# A nanobody against a FaeA/PapI family regulator

The target is a FaeA/PapI family transcriptional regulator from Escherichia, possibly a single domain of it. The site spans two helices, the N-terminal tail, a short loop after the later helix and the C-terminal end of the chain.

Target sequence: MKKNHSLIVRFLIAKKNIGVDNVSTREIADSIELTIYQARQQLEYLCQYGVVERISTERGRPTMWRIPC

Starting nanobody (VHH): QVQLVESGGGLVQAGGSLRLSCAASRRLSSILLMAWFRQAPGKEREFVAKILMWSDHTTYGDSVKGRFTISRDNAEYLVYLQMDSLKPEDTAVYYCAALSSDSSPPYDGPDYYWGQGTQVTVSS

Modelled complex:
């Protein structure tokens, strides 16, 4: 539930610290052992509040997410 | 459960400055973001500024950009709103808000916990 919000943010910050700004929904889901559907629900919530940003991608490419710069 | 206490409001002349403070009842590490909103009589609550607690990224409403600064003091677990170049249209009740990483308030609507508000009055 809300515990996953902190895990997602910590994961994205850790990725940013090693030079990876944009992370796919799949990679986030795998990192915290969620389904892609569960991860998307959490990411949409965080995005609604501006905690993470959705990166617009070209058609046919996966949705990416980042910590706002 | 998060409790927020605002302070620093008051009466000030146009062109003046005030600094608002917001103290959270719990560790800031359990809070994803802190924000300031304001509400003038007869108007809807308006976003003023927010800070992401884990990255220190800040965002401002268009009407306050360049005049207001949100910040925090890591040593004291406080969030501030520095308000410079105040105008009469800045007159409002200012509310501190917090989005918790591990709890939600027990009511419908946005997931923010809210402070009780502090009055800022800017006279011309």
């Amino acid at each position: 539930m809300k515990k996953n919000h902190s895990l997602i943010v910590r994961f994205l910050i850790a990725k940013k610290n090693i030079g990876v700004d944009n992370v796919s929904t799949r990679e986030i889901a795998d990192s915290i052992e969620l389904t892609i559907y569960q991860a998307r629900q959490q990411l949409e919530y965080l995005c609604q509040y501006g905690v993470v940003e959705r990166i617009s991608t070209e058609r046919g490419r996966p949705t990416m997410w980042r910590i706002p710069c | 459960q998060v409790q927020l206490v605002e302070s620093g409001g008051g009466l000030v002349q146009a062109g003046g400055s005030l600094r608002l403070s917001c103290a959270a009842s719990r560790r800031l590490s359990s809070i994803l973001l802190m924000a300031w909103f304001r509400q003038a009589p007869g108007k809807e609550r308006e976003f003023v500024a927010k800070i992401l607690m884990w990255s220190d990224h800040t965002t401002y409403g268009d009407s306050v950009k360049g005049r207001f600064t949100i910040s925090r003091d890591n040593a004291e677990y406080l969030v501030y709103l520095q308000m410079d170049s105040l105008k009469p249209e800045d007159t409002a009740v200012y509310y501190c808000a917090a989005l918790s990483s591990d709890s939600s308030p027990p009511y419908d609507g946005p997931d923010y916990y809210w402070g009780q508000g502090t009055q800022v009055t800017v006279s011309s």

Residues are numbered sequentially along each chain, not by an antibody scheme. All structures and changes in binding described here are computed, and none has been measured.

At the start, target Y49 is surrounded by binder L33 from CDR1 and L99, D111 and Y112 from CDR3, while binder K50 hydrogen-bonds to its backbone. In CDR2, W54 lies against the target's N-terminal helix, and L52 and H57 cover its C-terminal end. Each design is made from the best design so far and compared with it.

## CDR3 beside target H5, Y45 and Y49

S104G, in CDR3, is predicted to bind more tightly than the starting nanobody. The serine only grazes target K2, and the glycine is just as loosely placed near target H5 and Y45, so the main changes lie around it. Binder L99 gains target Y45, binder S101 trades its bond to target S6 for contact with target K3, and the backbone of binder S103 bonds to target H5. Links to target K2 are lost, including the salt bridge from binder D111. Glycine's backbone freedom probably lets the loop settle differently, and the edit is kept.

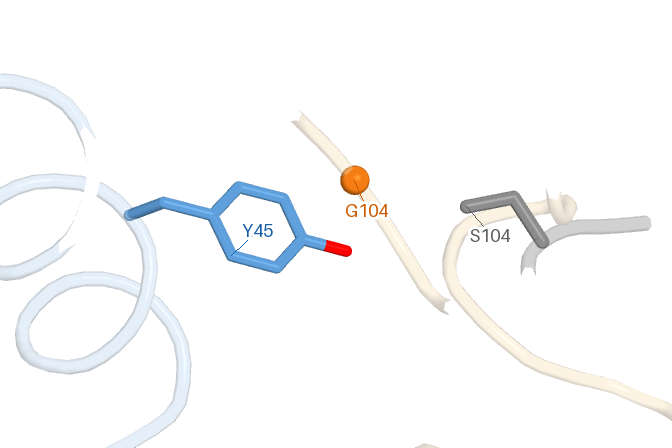
S104G near target Y45, with the old binder laid onto the new pose, the old side chain in gray, the new residue in orange and the target in blue. Here and below, any dashes link polar atoms that lie close in one sampled model; the text goes by what most predictions agree on, which may be fewer bonds.

With S103A+D111E, the modelled interaction gets much weaker. Binder D111 lies against target Y45 and Y49 and hydrogen-bonds to both, whereas glutamate only brushes Y49. The backbone bond from binder position 103 moves from target H5 to K2, and the whole nanobody shifts. An extra methylene may carry the carboxylate past its partners, though the alanine could share the blame. Neither edit is kept.

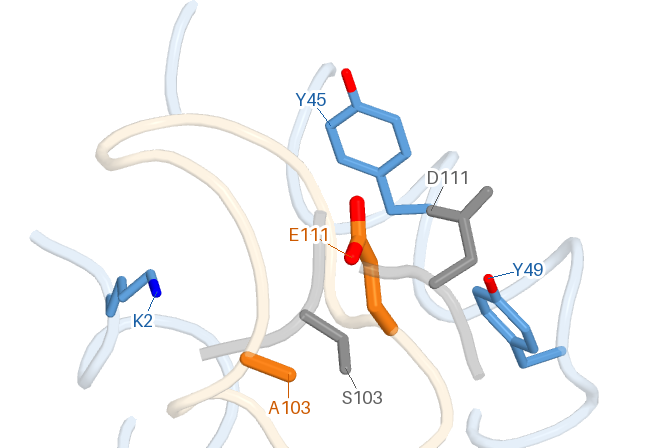
S103A+D111E, shown with target K2, Y45 and Y49.

Y112F is computed to be strongly unfavorable and is dropped. Either ring rests against target Y49, so the direct contact does not explain the penalty. Elsewhere, binder S101 and Y107 both lose target K3, although S101 gains a backbone bond to target H5. The tyrosine hydroxyl may help hold CDR3 in shape.

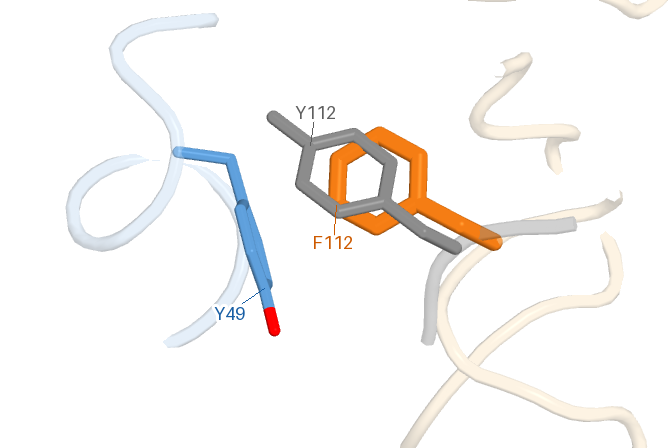
Y112F beside target Y49.

## CDR2 and the patch around target V9

W54Y+S100D is expected to enhance affinity. In CDR2, the tyrosine retains tryptophan's contacts with target V9 and I13, adds target V51 and I67, and hydrogen-bonds to the V51 backbone. A slimmer ring with a polar tip seems suited to a nonpolar patch bordered by accessible backbone. In CDR3, D100 makes a glancing contact with target H5 where serine had no stable partner, and the neighboring S101 backbone now bonds to that histidine. The contacts point to position 54, but the effects cannot be separated. Both edits go forward.

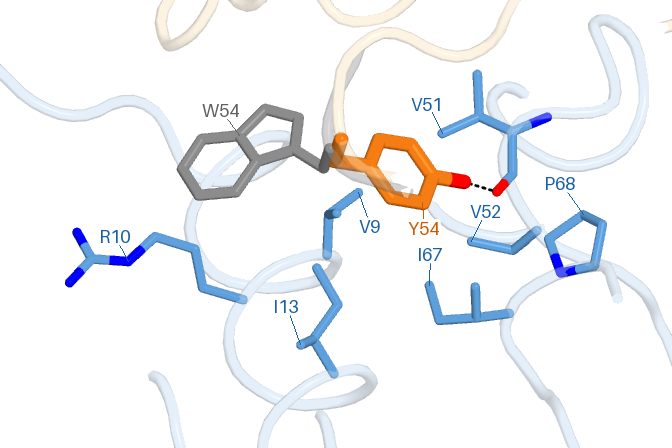
W54Y among target V9, R10, I13, V51, I67 and P68.

The design Y54I+G104K+P106I+Y112I is predicted to bind far more weakly and is set aside. It cannot be placed reliably on the target, so only the old contacts offer clues. Isoleucine cannot supply binder Y54's bond to target V51 or binder Y112's ring against target Y49. CDR3 also loses its flexible glycine and the proline that meets target Q42. Any of these could matter.

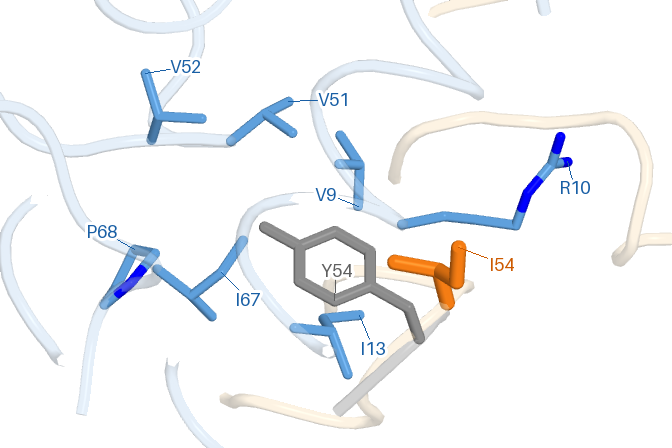
Y54I, with target V9, I13, V51, I67 and their neighbors.

## CDR3 from the target's N-terminus to its tyrosine pair

S29A+S101I+P105R+Y107T makes the modelled interaction much weaker. Binder Y107 lies along target K3, N4 and H5 and hydrogen-bonds to N4, but the short threonine has no lasting contact. Binder P105 meets target Q41 and Y45 and bonds through its backbone to target H5, while arginine merely skims Y45. Binder I101 touches target S6 in place of K3 and H5, and position 29 in CDR1 stays off the interface. The loop appears to lose much of its hold, and the edits are discarded.

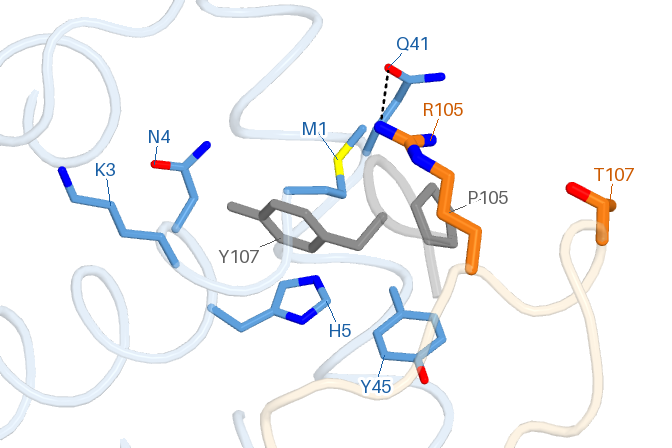
P105R+Y107T with target K3, N4, H5, Q41 and Y45.

S101A by itself is expected to reduce affinity sharply. Alanine preserves the backbone bond to target H5 but sits against target S6 instead of K3. Binder Y107 also loses target K3, and binder L33 loses target Y49. In this arrangement of CDR3, the serine hydroxyl may help position its neighbors, and the best design so far is unchanged.

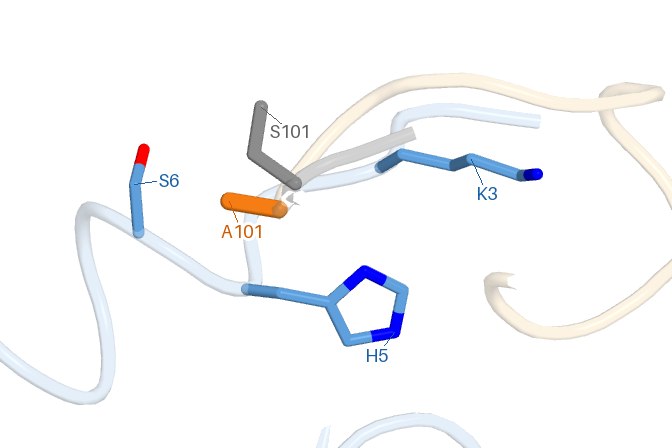
S101A next to target K3, H5 and S6.

The pair S55T+D111P is computed to be unfavorable and is not retained. Proline stays against target Y49 but cannot make aspartate's hydrogen bonds to target Y45 and Y49, and binder L99 loses Y45 too. In CDR2, T55 just reaches target I67, where serine had no regular contact. Neither this nor a new backbone bond from binder S103 to target Y45 appears to compensate.

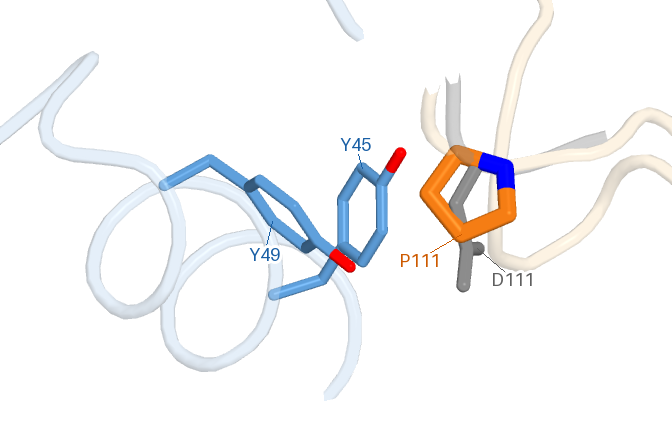
D111P with target Y45 and Y49.

For L33F+L52W+G104W+P106L, the prediction is much weaker binding, with no dependable placement on the target. Every edit adds bulk: at binder L33 against target Y49, L52 against target P68, G104 near target H5 and Y45, and P106 against target Q42. Crowding or a reshaped CDR3 is plausible, but there are no new contacts to check this against. None is kept.

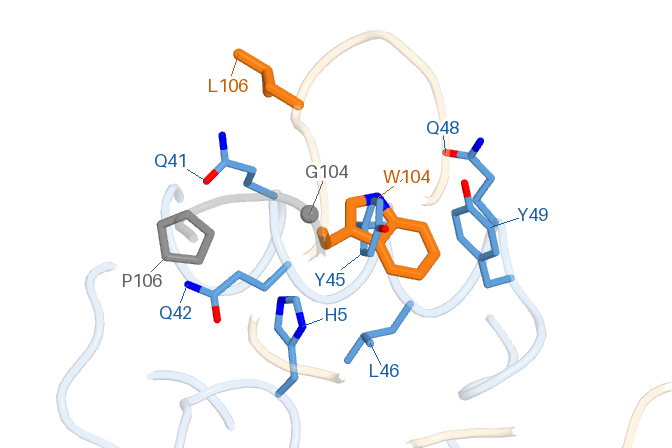
G104W+P106L laid onto the earlier design's pose, near target H5, Q41, Q42, Y45 and Y49.

G109D+D111P is predicted to bind far more weakly and is also dropped. Proline touches target Y45 and Y49 without hydrogen-bonding to them, and binder D109 gains only a light touch on Y49 where glycine had no stable contact. Binder L99 loses target Y45, S101 loses target K3, and S103 loses its bond to target H5, despite some gains elsewhere. Removing a glycine so close to a new proline may restrict the loop too much.

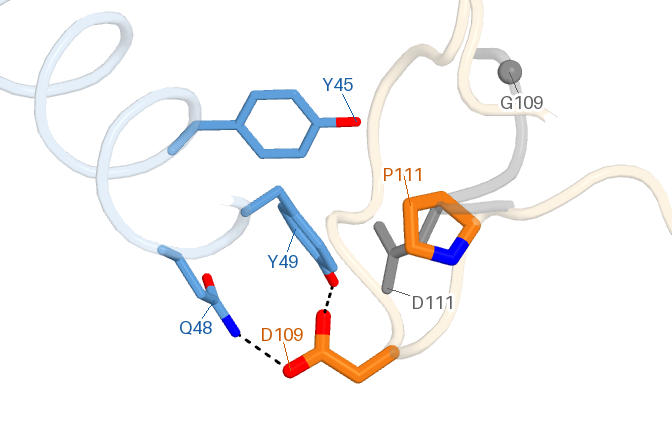
G109D+D111P beside target Y45, Q48 and Y49.

With D111P alone, the modelled interaction gets weaker, so aspartate stays. Contact with target Y49 survives, but the hydrogen bonds to both target tyrosines disappear, and binder L33 and L99 lose target Y49 and Y45, respectively. This isolates a cost for the proline. A short carboxylate is a good acceptor for tyrosine hydroxyls, and here it may also keep the surrounding leucines seated.

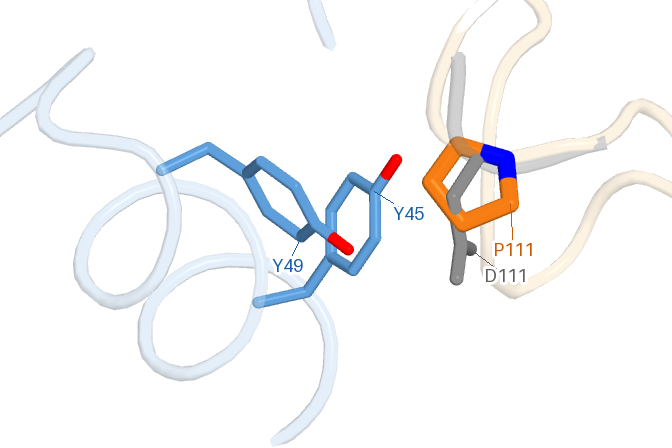
The single edit D111P, with target Y45 and Y49.

S103G+D111P is expected to reduce affinity and is not carried forward. Glycine maintains the backbone bond to target H5, which needs no side chain. The losses seen with proline alone recur, and binder S101 also leaves target K3. The proline is probably enough to account for the result.

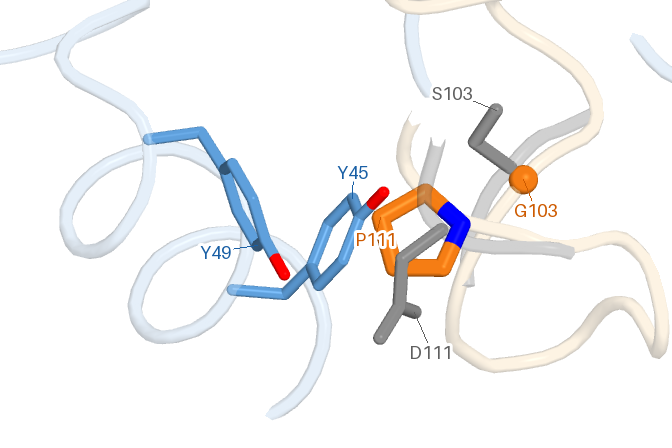
S103G+D111P, shown with target Y45 and Y49.

## CDR1, CDR2 and CDR3 across the two helices

I31F+S101A+S103G+D108G is computed to be favorable. Binder positions 31 and 108 have no persistent target contact before or after. Binder A101 keeps the backbone bond to target H5 but gives up target K3, while the backbone bond at binder position 103 moves from H5 to K3. The nanobody shifts, bringing L32 of CDR1 against target H5, L46 and V51. In exchange, binder L33 loosens from target Y49, and binder Y54 leaves target I13 and the V51 backbone to lie along target S6, V9 and R10.

All four edits enter the best design so far, including S101A, which alone carries a large predicted penalty. Its effect evidently depends on its neighbors. The added glycines may permit a loop shape that no longer needs the serine, but no single edit can be credited.

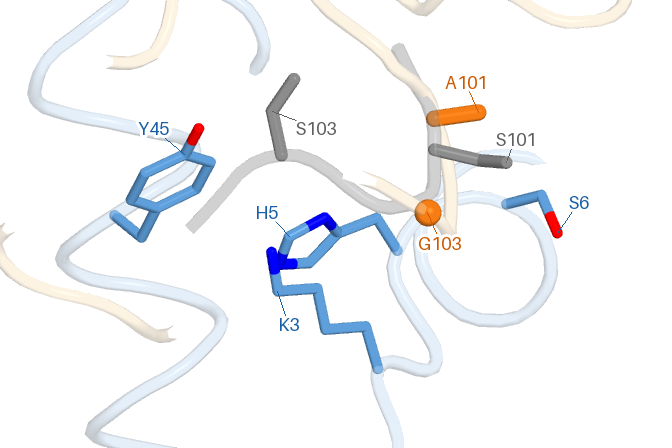
S101A+S103G with target K3, H5, S6 and Y45.

Y54P+G104S+Y107F+Y112R is predicted to bind much more weakly, and its position on the target is uncertain. The edits take binder Y54's ring off the target's N-terminal helix and binder Y112's ring off target Y49. They also remove the hydroxyl of binder Y107, a residue that now hydrogen-bonds to target H5, and restore serine at binder position 104, near target K3. The individual costs cannot be told apart, and the design is discarded.

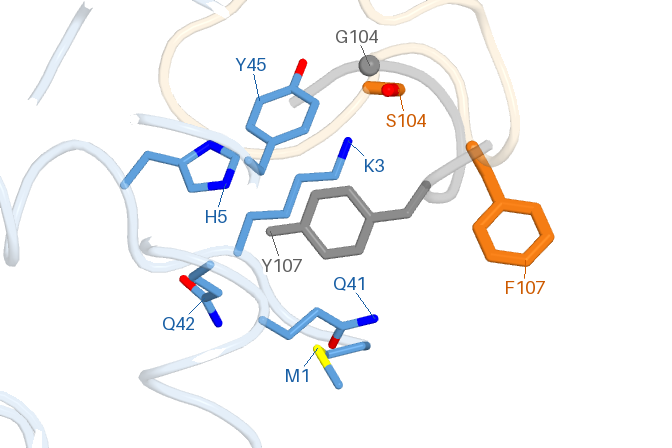
G104S+Y107F laid onto the earlier design's pose, with target K3, H5, Q41, Q42 and Y45.

The single edit L33K is computed to be strongly unfavorable, leaving no trustworthy model of the complex. This CDR1 leucine has only marginal contact with target Y49 and V51, yet that does not make it free to change. Lysine probably brings a charge into largely nonpolar surroundings or disturbs the nanobody's own packing. Leucine is retained.

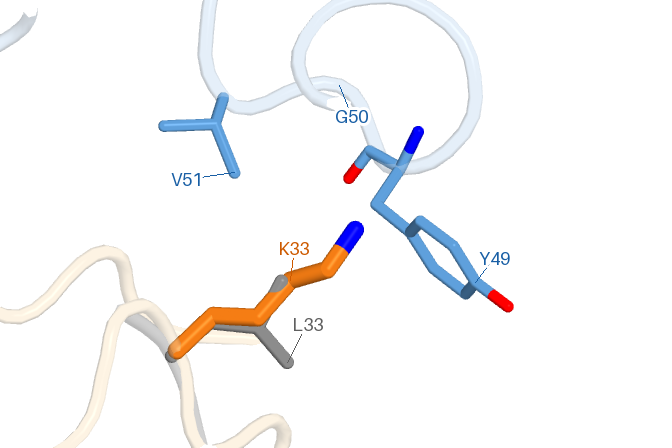
L33K laid onto the earlier design's pose, beside target Y49, G50 and V51.

L52Q+Y54W+D102H+Y107N is expected to reduce affinity greatly, again without a reliable binding geometry, and is rejected. Glutamine puts a polar group where binder L52 covers target V51 and P68, and tryptophan returns to position 54 in a changed setting. Binder D102 hydrogen-bonds to the backbone of target H5 and S6 and to the S6 side chain. Aspartate suits the free backbone amides at the start of a helix, a role histidine is unlikely to fill. Asparagine, in turn, lacks the ring with which binder Y107 spans target K3, H5, Q41 and Y45.

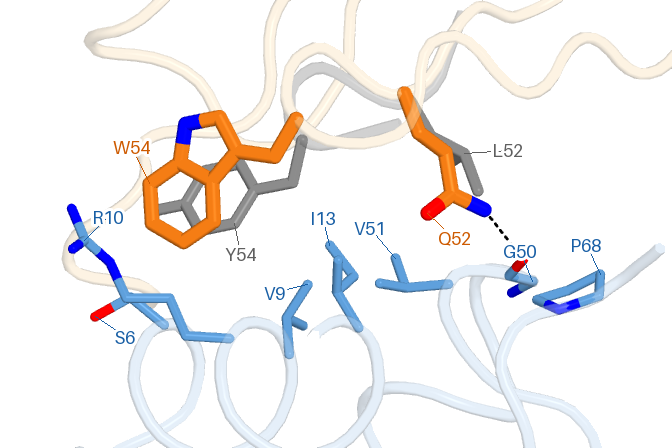
L52Q+Y54W with target S6, V9, R10, V51 and P68.

With M53I+D111P, the modelled interaction becomes far weaker, and neither edit is kept. Binder position 53, in CDR2, makes no sustained contact with either side chain. Proline again forfeits the hydrogen bonds to target Y45 and Y49. Binder D102 also loses its bonds to the backbone of target H5 and S6, and binder L32 loses target L46. New hydrogen bonds from binder Y54, G103 and P105 apparently do not make up the difference.

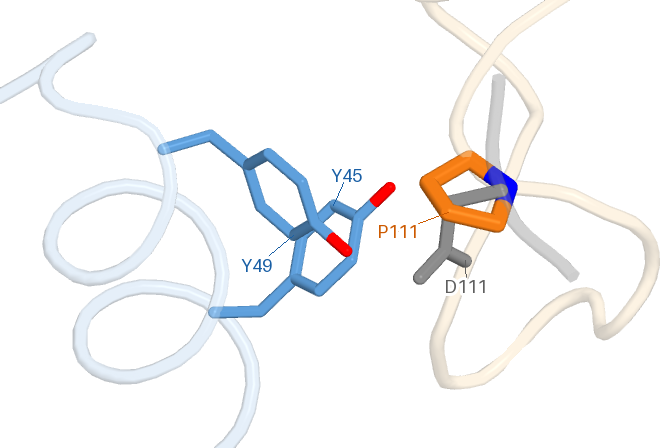
D111P alongside target Y45 and Y49.

L33I+Y107W is predicted to bind much more weakly and is dropped. Isoleucine sits more closely against target Y49 and V51 than leucine does, but tryptophan holds none of tyrosine's contacts with target K3, H5, Q41 and Y45. The nanobody shifts, so that binder L32 leaves target H5 and L46 while binder Y54 returns to target I13 and V51. The larger ring may not fit, although L33I could contribute as well.

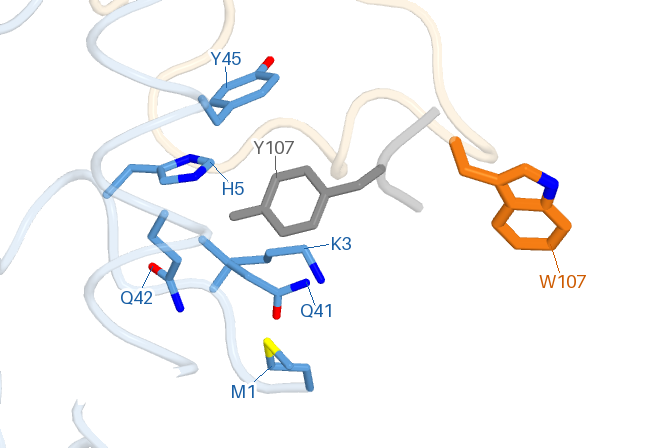
Y107W with target M1, K3, H5, Q41, Q42 and Y45.

## The interface as a whole

The best design overall carries I31F+W54Y+S100D+S101A+S103G+S104G+D108G and is predicted to bind far more tightly than the starting nanobody, with a confidently modelled interface.

Final sequence: QVQLVESGGGLVQAGGSLRLSCAASRRLSSFLLMAWFRQAPGKEREFVAKILMYSDHTTYGDSVKGRFTISRDNAEYLVYLQMDSLKPEDTAVYYCAALDADGGPPYGGPDYYWGQGTQVTVSS

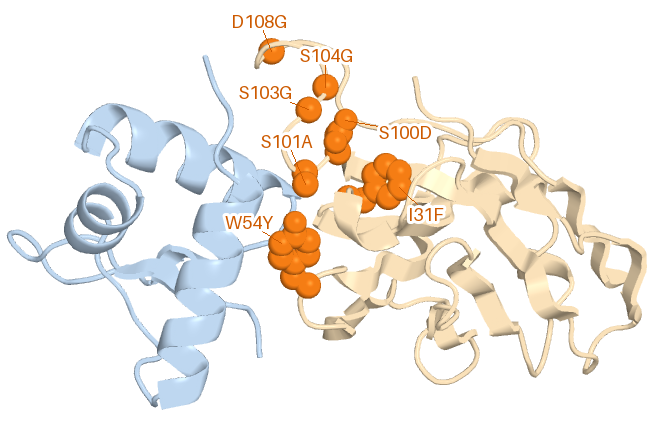
The whole final complex, with the target in pale blue, the binder in pale orange and the side chains that differ from the start as orange spheres.

The predictions favor a binder that encloses target Y45 and Y49, with a short carboxylate at binder position 111, tyrosine at 112, leucine at 99 and K50 reaching the target backbone. Toward the target's N-terminus, they favor tyrosine at binder position 107 and small, flexible residues at 103 and 104, with aspartate at 102 bonding to the start of the helix. Binder L32, L52, Y54 and H57 cover the rest of the site, where leucines and rings suit the nonpolar patches.

Single edits argue against proline at binder position 111, removing the hydroxyl at 112 and placing lysine at 33. The case against replacing binder Y107, adding bulk at 104 or removing the ring at 54 rests on combined edits and is less certain. Alanine at binder position 101 is favored only together with its accompanying edits, so the predictions support judging CDR3 as a whole loop, including the contacts an edit changes elsewhere.